Scientist: The target is a pyridoxamine 5'-phosphate oxidase N-terminal domain-containing protein from unclassified Chloroflexota: MATLTPEQRKLFEDKNLVTVASLGKDGTPRSTAIWVDIDGDDILLNGPMTRAWMQNLKRNPKVALSIYDNKQIYNQVRVLGEVVDITSEGGEAHIDKLSQKYNGRDYPDHRPNEPRHIARVKITKVV

The starting binder is a nanobody, numbered sequentially along its chain: EVQLVESGGGVVQPGGSLRLSCVASRITISYYEMAWYRQTPGNQRDWLATIDDGDAQIYADSVKGRFTVSRDNAKNTVYLQMNSLRPEDTALYYCRDLDFDYWGQGTLVTVSS

Modelled complex:
């Protein structure tokens, strides 16, 4: 069980992009920069299941995350984690919350036939 | 500015095949997840297939086994091979960059006898 320091936690609370590393079906690593936030000790990622990186996490829940402060690039943390849940419940509200954080407005492109999902990541190691 | 241009649509009989192309400019598609969608009148665009930057492919259940997404990075082009076409496949087909949310203008496919 791993715990972020307050400073490391702030990286996820502030509007920094996280790079998500996931494993493709063939075992090849993939990385994607996305929006992020944190709920308690869990890191929350948001995407539709039409994205390959979301399908990768559904198939293999092992994930690595890298994040740095865009105002102080050497202030960074890397974590190993495990996706413990993927749900569309609350996914539209969550992408609105992320959009408010990063862009100052609700997410402009809600698509009912392509719902947003929340991937909940439990941190297993802080690197 | 970034452009995605679809082509290859047309009229085809049920059971027939078509291959759609999406040529990108001012964006290098090999770095990104690319997707195909389709739209019938009065409906939202429906996702069909995604191809990631490592050529892994994901399909909607409605087209799995009949459609194949691929790309040629040297030509900066994404393809959709459509086989065993049905009248319900009649739609306007769009290419999309999923990382930056760029869309093409679409190419029309009509499946009719």

Colleague: Every structure and effect on binding here is computed rather than measured.

Scientist: The first round puts Gly54Trp/Ile58Glu into the binder's CDR2. What happens?

Colleague: The pair is predicted to be very harmful, so the starting design remains our reference, the best so far. There, Gly54 only grazes target Arg30, while Ile58 rests against target Ala52 and Gln55. The variant cannot be placed reliably. Added bulk at 54 or a charge replacing hydrophobic packing at 58 could be responsible.

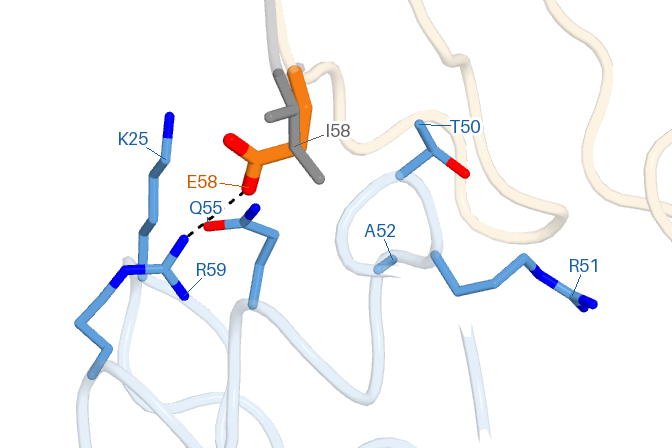
Ile58Glu near target Ala52, Gln55 and Arg59, with the old side chain gray, the new one orange and target residues blue. The close-ups each come from a single predicted structure, whose polar contacts are dashed; a bond that most other predictions lack is treated as absent in the text.

Scientist: What about Leu98Met, in CDR3?

Colleague: It is predicted to boost binding and becomes the reference. Leu98 lies against target Arg51 and hydrogen-bonds to it through the binder's backbone. Methionine keeps both contacts and also reaches target Thr50, probably because its longer, unbranched chain adapts better to that surface.

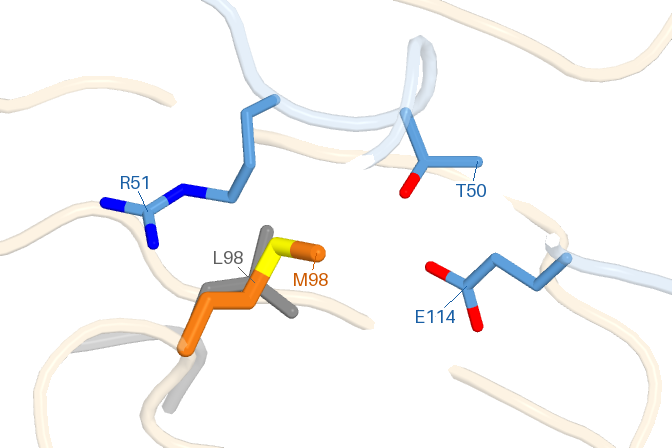
Leu98Met beside target Thr50, Arg51 and Glu114.

Scientist: With Met98 in place, how does Asp52Tyr fare in CDR2?

Colleague: This is expected to be a much weaker binder. Tyrosine still touches target Ala52 but gives up aspartate's salt bridge to target Arg30. Elsewhere, binder Trp47 gains contact with target Glu114, but hydrogen bonds to target Trp53 and Asn113 disappear. A large neutral ring seems a poor substitute for a compact acid facing arginine.

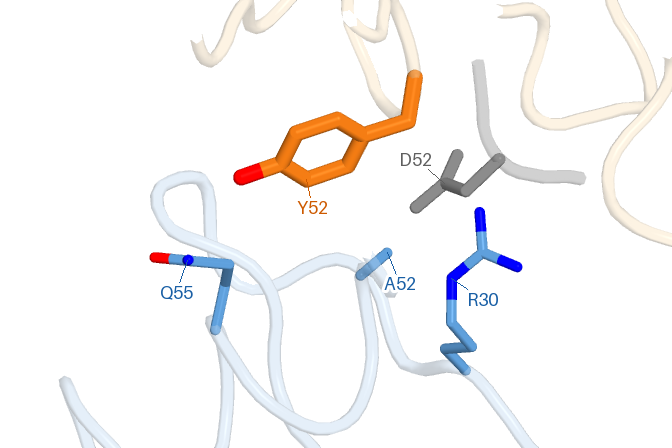
Asp52Tyr with target Arg30, Ala52 and Gln55.

Scientist: And Thr50Asp, in the same binder loop?

Colleague: It is computed to be unfavorable. The binder's Thr50 hydrogen-bonds to the backbone of the target's own Thr50. With aspartate, the nanobody sits differently, and the new acid pairs with target Arg111 while lying near the like-charged target Glu114. That salt bridge apparently cannot make up for the original arrangement.

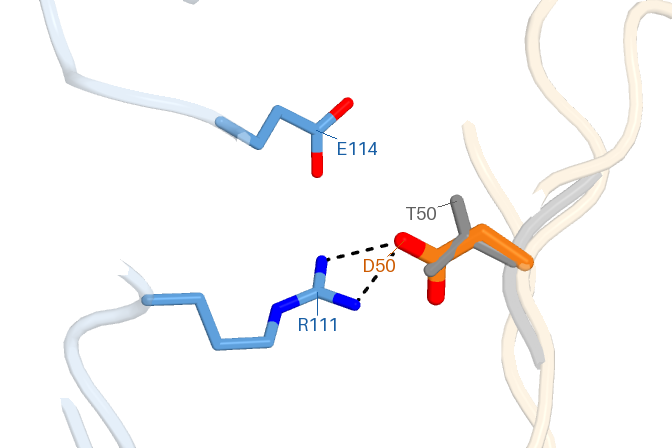
Thr50Asp near target Arg111 and Glu114, with the old binder laid onto the new pose.

Scientist: What comes of Glu33Asp/Asp99Asn, in CDR1 and CDR3?

Colleague: Together they are predicted to diminish binding sharply, leaving no dependable model of the complex. Both original acids form salt bridges with target Arg51, and Glu33 also hydrogen-bonds to the backbone of target Ala52 and Trp53. A shorter acid may not reach that backbone, and asparagine removes a charge, but this round cannot separate the effects.

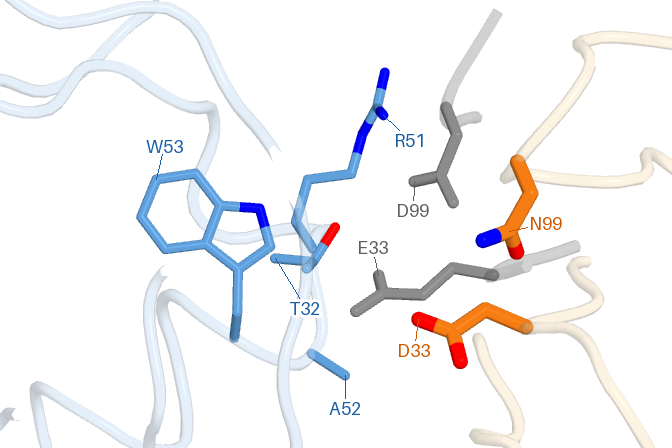
Glu33Asp/Asp99Asn with target Arg51, Ala52 and Trp53.

Scientist: Suppose the binder takes Asp52Arg/Arg96Leu.

Colleague: That is computed to be strongly unfavorable, and the binding geometry becomes uncertain. The reference pairs Asp52 with target Arg30, and CDR3's Arg96 with target Glu114. The mutations remove the binder's half of both salt bridges, and Arg52 could also repel target Arg30.

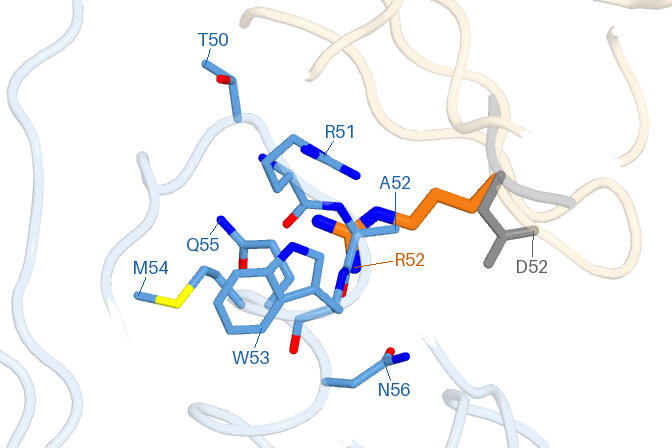
Asp52Arg near target Arg51, Ala52 and Gln55, with the variant laid onto the earlier design's pose.

Scientist: How does the binder respond to Thr50Val?

Colleague: The mutation is predicted to be very harmful. Valine has nearly threonine's shape and still touches target Thr50, but lacks the hydroxyl for the hydrogen bond. Framework contacts rearrange, and binder Glu33 loses its bond to the backbone of target Trp53. This suggests that the hydroxyl helps seat the surrounding interface.

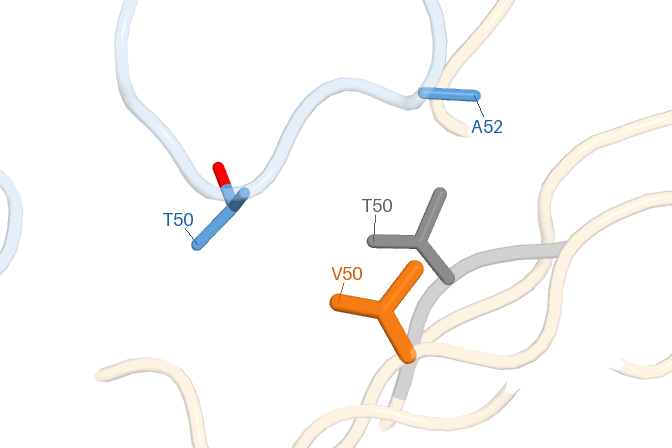
The binder's Thr50Val beside target Thr50 and Ala52.

Scientist: What does Glu33Met/Gly54Gln do?

Colleague: It is expected to give a far weaker binder, with no trustworthy placement on the target. Methionine cannot reproduce Glu33's salt bridge or its hydrogen bonds to the target backbone, while glutamine adds bulk near target Arg30. Losing the acid is a plausible cause, though either mutation may contribute.

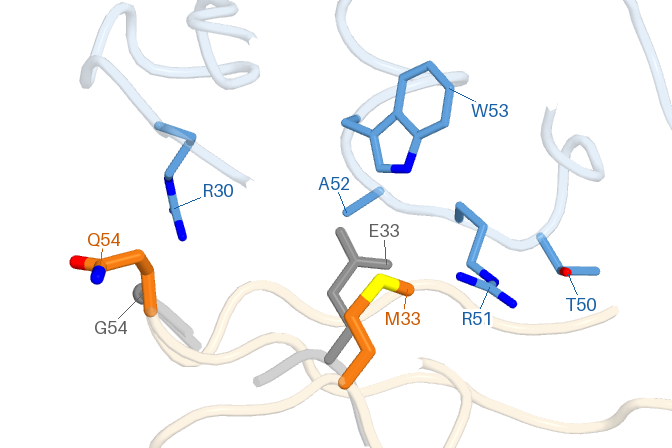
Glu33Met/Gly54Gln among target Arg30, Arg51, Ala52 and Trp53.

Scientist: And Glu33Pro/Asp101Arg?

Colleague: Binding is predicted to diminish greatly. Pro33 touches target Arg51 but makes none of glutamate's polar bonds. In CDR3, Arg101 leans on target Asp109, replacing an acid that sat near a like charge. That looks attractive, and some contacts appear elsewhere, yet binder Arg96 loses its salt bridge and Met98 leaves target Thr50. Neither mutation can be judged alone.

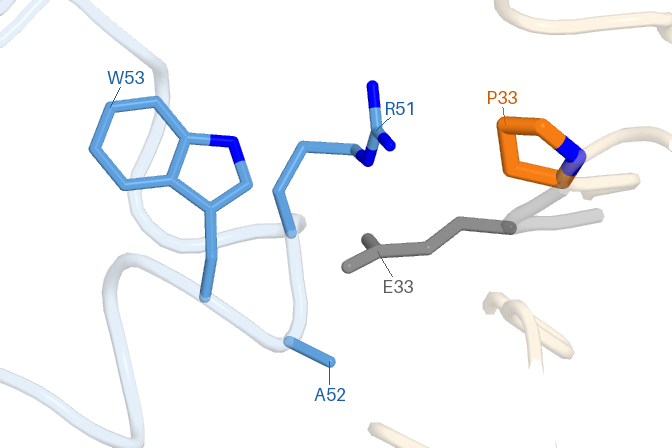
Glu33Pro with target Arg51, Ala52 and Trp53.

Scientist: Next is Asp53Glu/Gln57Thr, both in CDR2.

Colleague: This pair is predicted to be helpful and joins Met98 in the reference. Asp53 only brushes target Arg30 in the previous reference, whereas the longer glutamate settles against it. Gln57 has no consistent partner, but Thr57 hydrogen-bonds through its backbone to target Lys25, perhaps reflecting a shift in the loop. The gain could come from either or both.

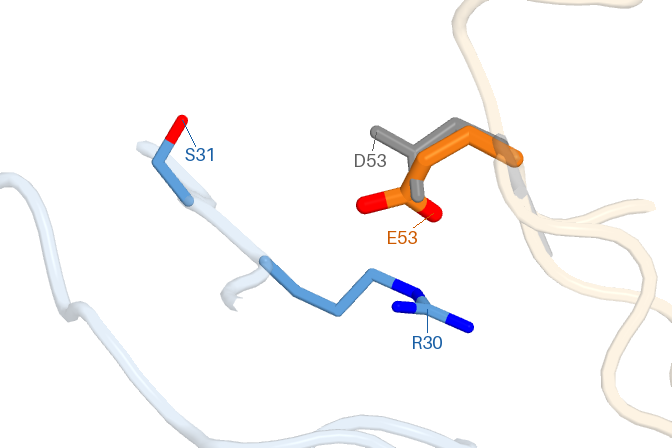
Asp53Glu beside target Arg30 and Ser31.

Scientist: What is the effect of Asp99Ser on its own?

Colleague: It is predicted to be harmless but brings no gain, so the reference keeps Asp99. Serine trades the salt bridge with target Arg51 for a glancing contact. That bridge seems dispensable, possibly because binder Glu33 also pairs with the same arginine.

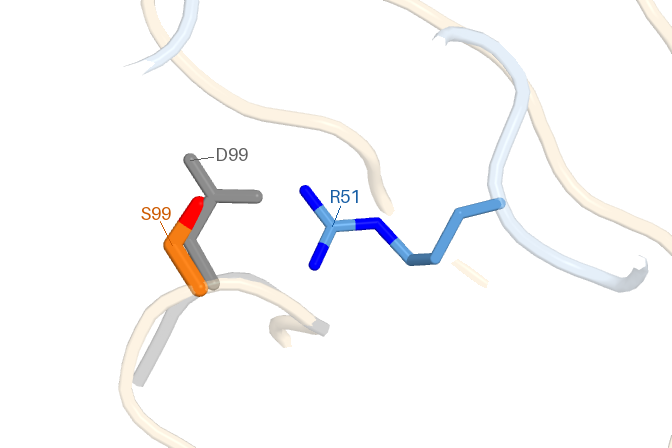
Asp99Ser beside target Arg51.

Scientist: Then how about Ala56Arg/Asp99Gly?

Colleague: The combination is computed to be highly unfavorable, and no convincing complex emerges. CDR2's Ala56 lies at the edge of target Arg30, where an arginine could bring crowding and repulsion. Since serine is tolerated at 99, the lost salt bridge alone is an unlikely explanation, although glycine might loosen CDR3.

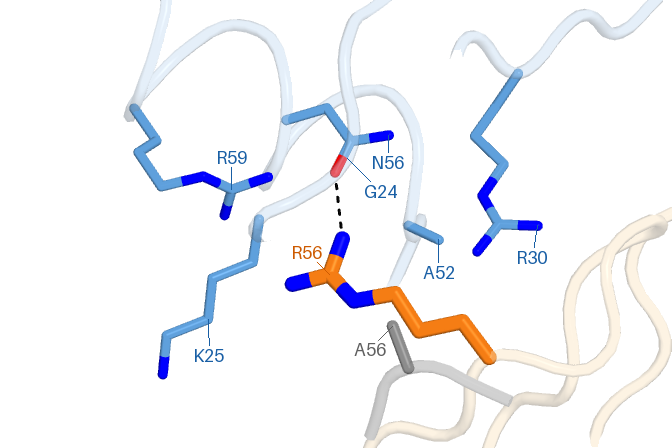
Ala56Arg near target Lys25, Arg30 and Arg59.

Scientist: Where does Ile29Val/Met98Tyr leave the binder?

Colleague: It is expected to be weaker than the reference. Position 29, in CDR1, makes no lasting target contact with either residue. Tyr98 still lies against target Thr50 and Arg51 and adds hydrogen bonds to target Thr50 and Glu114, but its backbone no longer bonds to Arg51. That may be a poor trade, or Val29 may act indirectly.

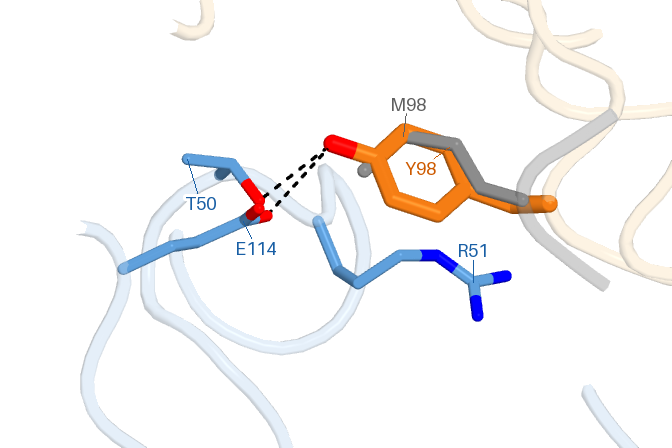
Met98Tyr with target Thr50, Arg51 and Glu114.

Scientist: What happens with Asp52Asn?

Colleague: It is predicted to diminish binding. Asparagine keeps the size but drops the charge. The salt bridge to target Arg30 goes, and the nanobody adopts another pose, with Asn52 bonding to the backbone of target Thr50. Alongside the tyrosine result, this points to a need for negative charge here.

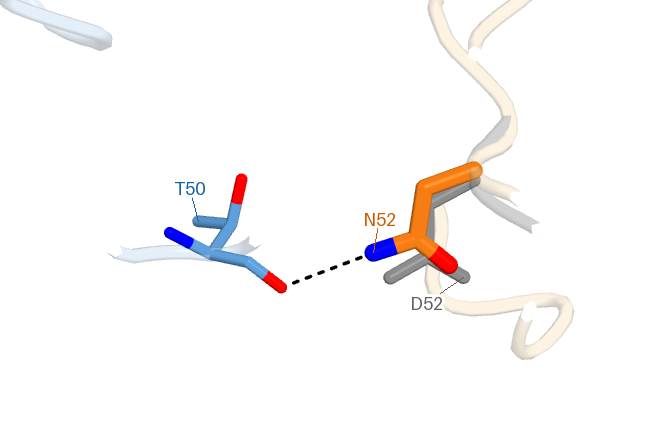
Asp52Asn near target Thr50, with the old binder laid onto the new pose.

Scientist: And Ile58Asn, further along CDR2?

Colleague: A much weaker binder is expected. Asparagine keeps contact with target Gln55 but not Ala52. Binder Glu33 and Thr50 also lose hydrogen bonding to the target backbone, and Glu53 parts from target Arg30. Isoleucine's hydrophobic fit against the alanine may steady this whole patch.

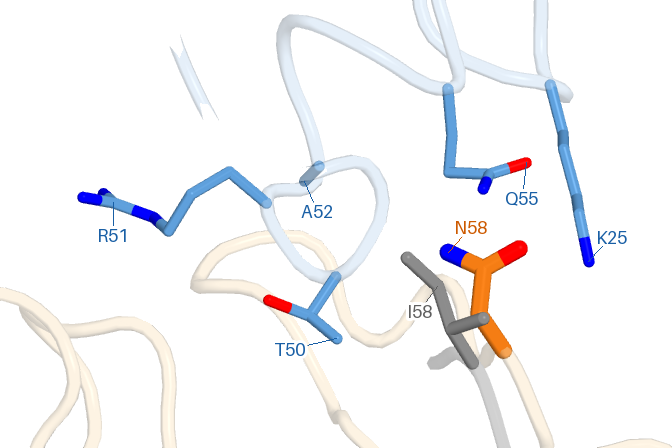
Ile58Asn near target Lys25, Ala52 and Gln55.

Scientist: How does Thr50Met in the binder compare?

Colleague: It is computed to be very unfavorable. Methionine touches target Ala52 in place of threonine's hydrogen bond, while binder Ile58 shifts from that alanine to target Thr50. Bonds to target Trp53 and Asn113 go too. As with aspartate and valine, the missing hydroxyl is a likely cause, here perhaps compounded by bulk.

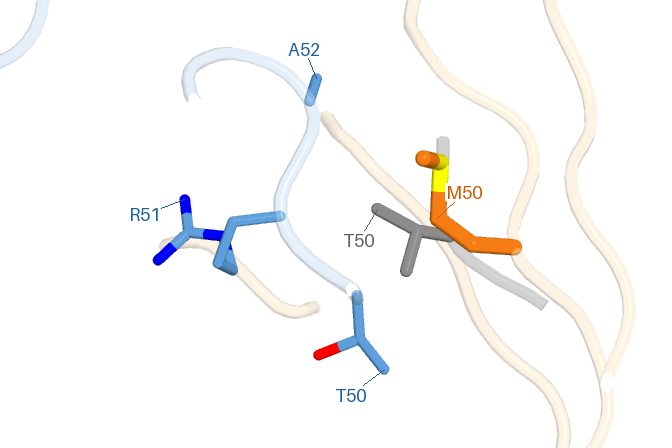
The binder's Thr50Met with target Thr50, Arg51 and Ala52.

Scientist: What about Ile58Val/Asp101Leu?

Colleague: The pair is predicted to be harmful. The shorter Val58 retains target Gln55 but no longer reaches Ala52. Leu101 removes a like-charge encounter, yet only skims target Tyr107 and Asp109. Binder Arg96 also loses its salt bridge, and Met98 its contact with target Thr50. Reduced packing at 58 would fit the asparagine result, though Leu101 may share the blame.

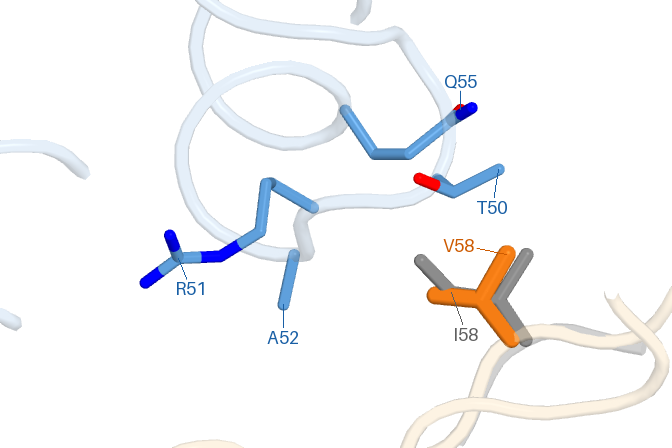
Ile58Val near target Thr50, Ala52 and Gln55.

Scientist: Which design is best overall?

Colleague: The one carrying Leu98Met/Asp53Glu/Gln57Thr. It has a confidently modelled interface and is expected to be a much stronger binder than the start: EVQLVESGGGVVQPGGSLRLSCVASRITISYYEMAWYRQTPGNQRDWLATIDEGDATIYADSVKGRFTVSRDNAKNTVYLQMNSLRPEDTALYYCRDMDFDYWGQGTLVTVSS

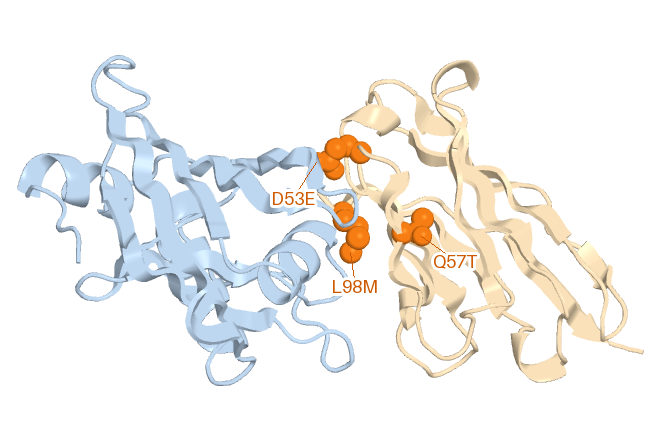
The final complex, with the target pale blue, the binder pale orange and the side chains that differ from the start as orange spheres.

Scientist: So what does this target want from a binder?

Colleague: The predictions favor a small hydroxyl-bearing threonine at binder position 50 for the target backbone, an aspartate at 52 facing target Arg30, and a hydrophobic isoleucine at 58 against target Ala52. Single mutations support each. Glu33, which engages target Arg51 and the backbone just after it, also looks central, though it is only ever changed alongside another residue. Arg96 and the framework hold the target's loop from Arg111 to Glu114.

Around that core, the predictions prefer a flexible methionine at 98 and Glu53 together with Thr57, while position 99 tolerates serine. They argue against removing the hydroxyl at 50, neutralizing 52 or making 58 polar. Bulky residues at 54 and arginine at 56 are suspect too, though only on the evidence of paired mutations.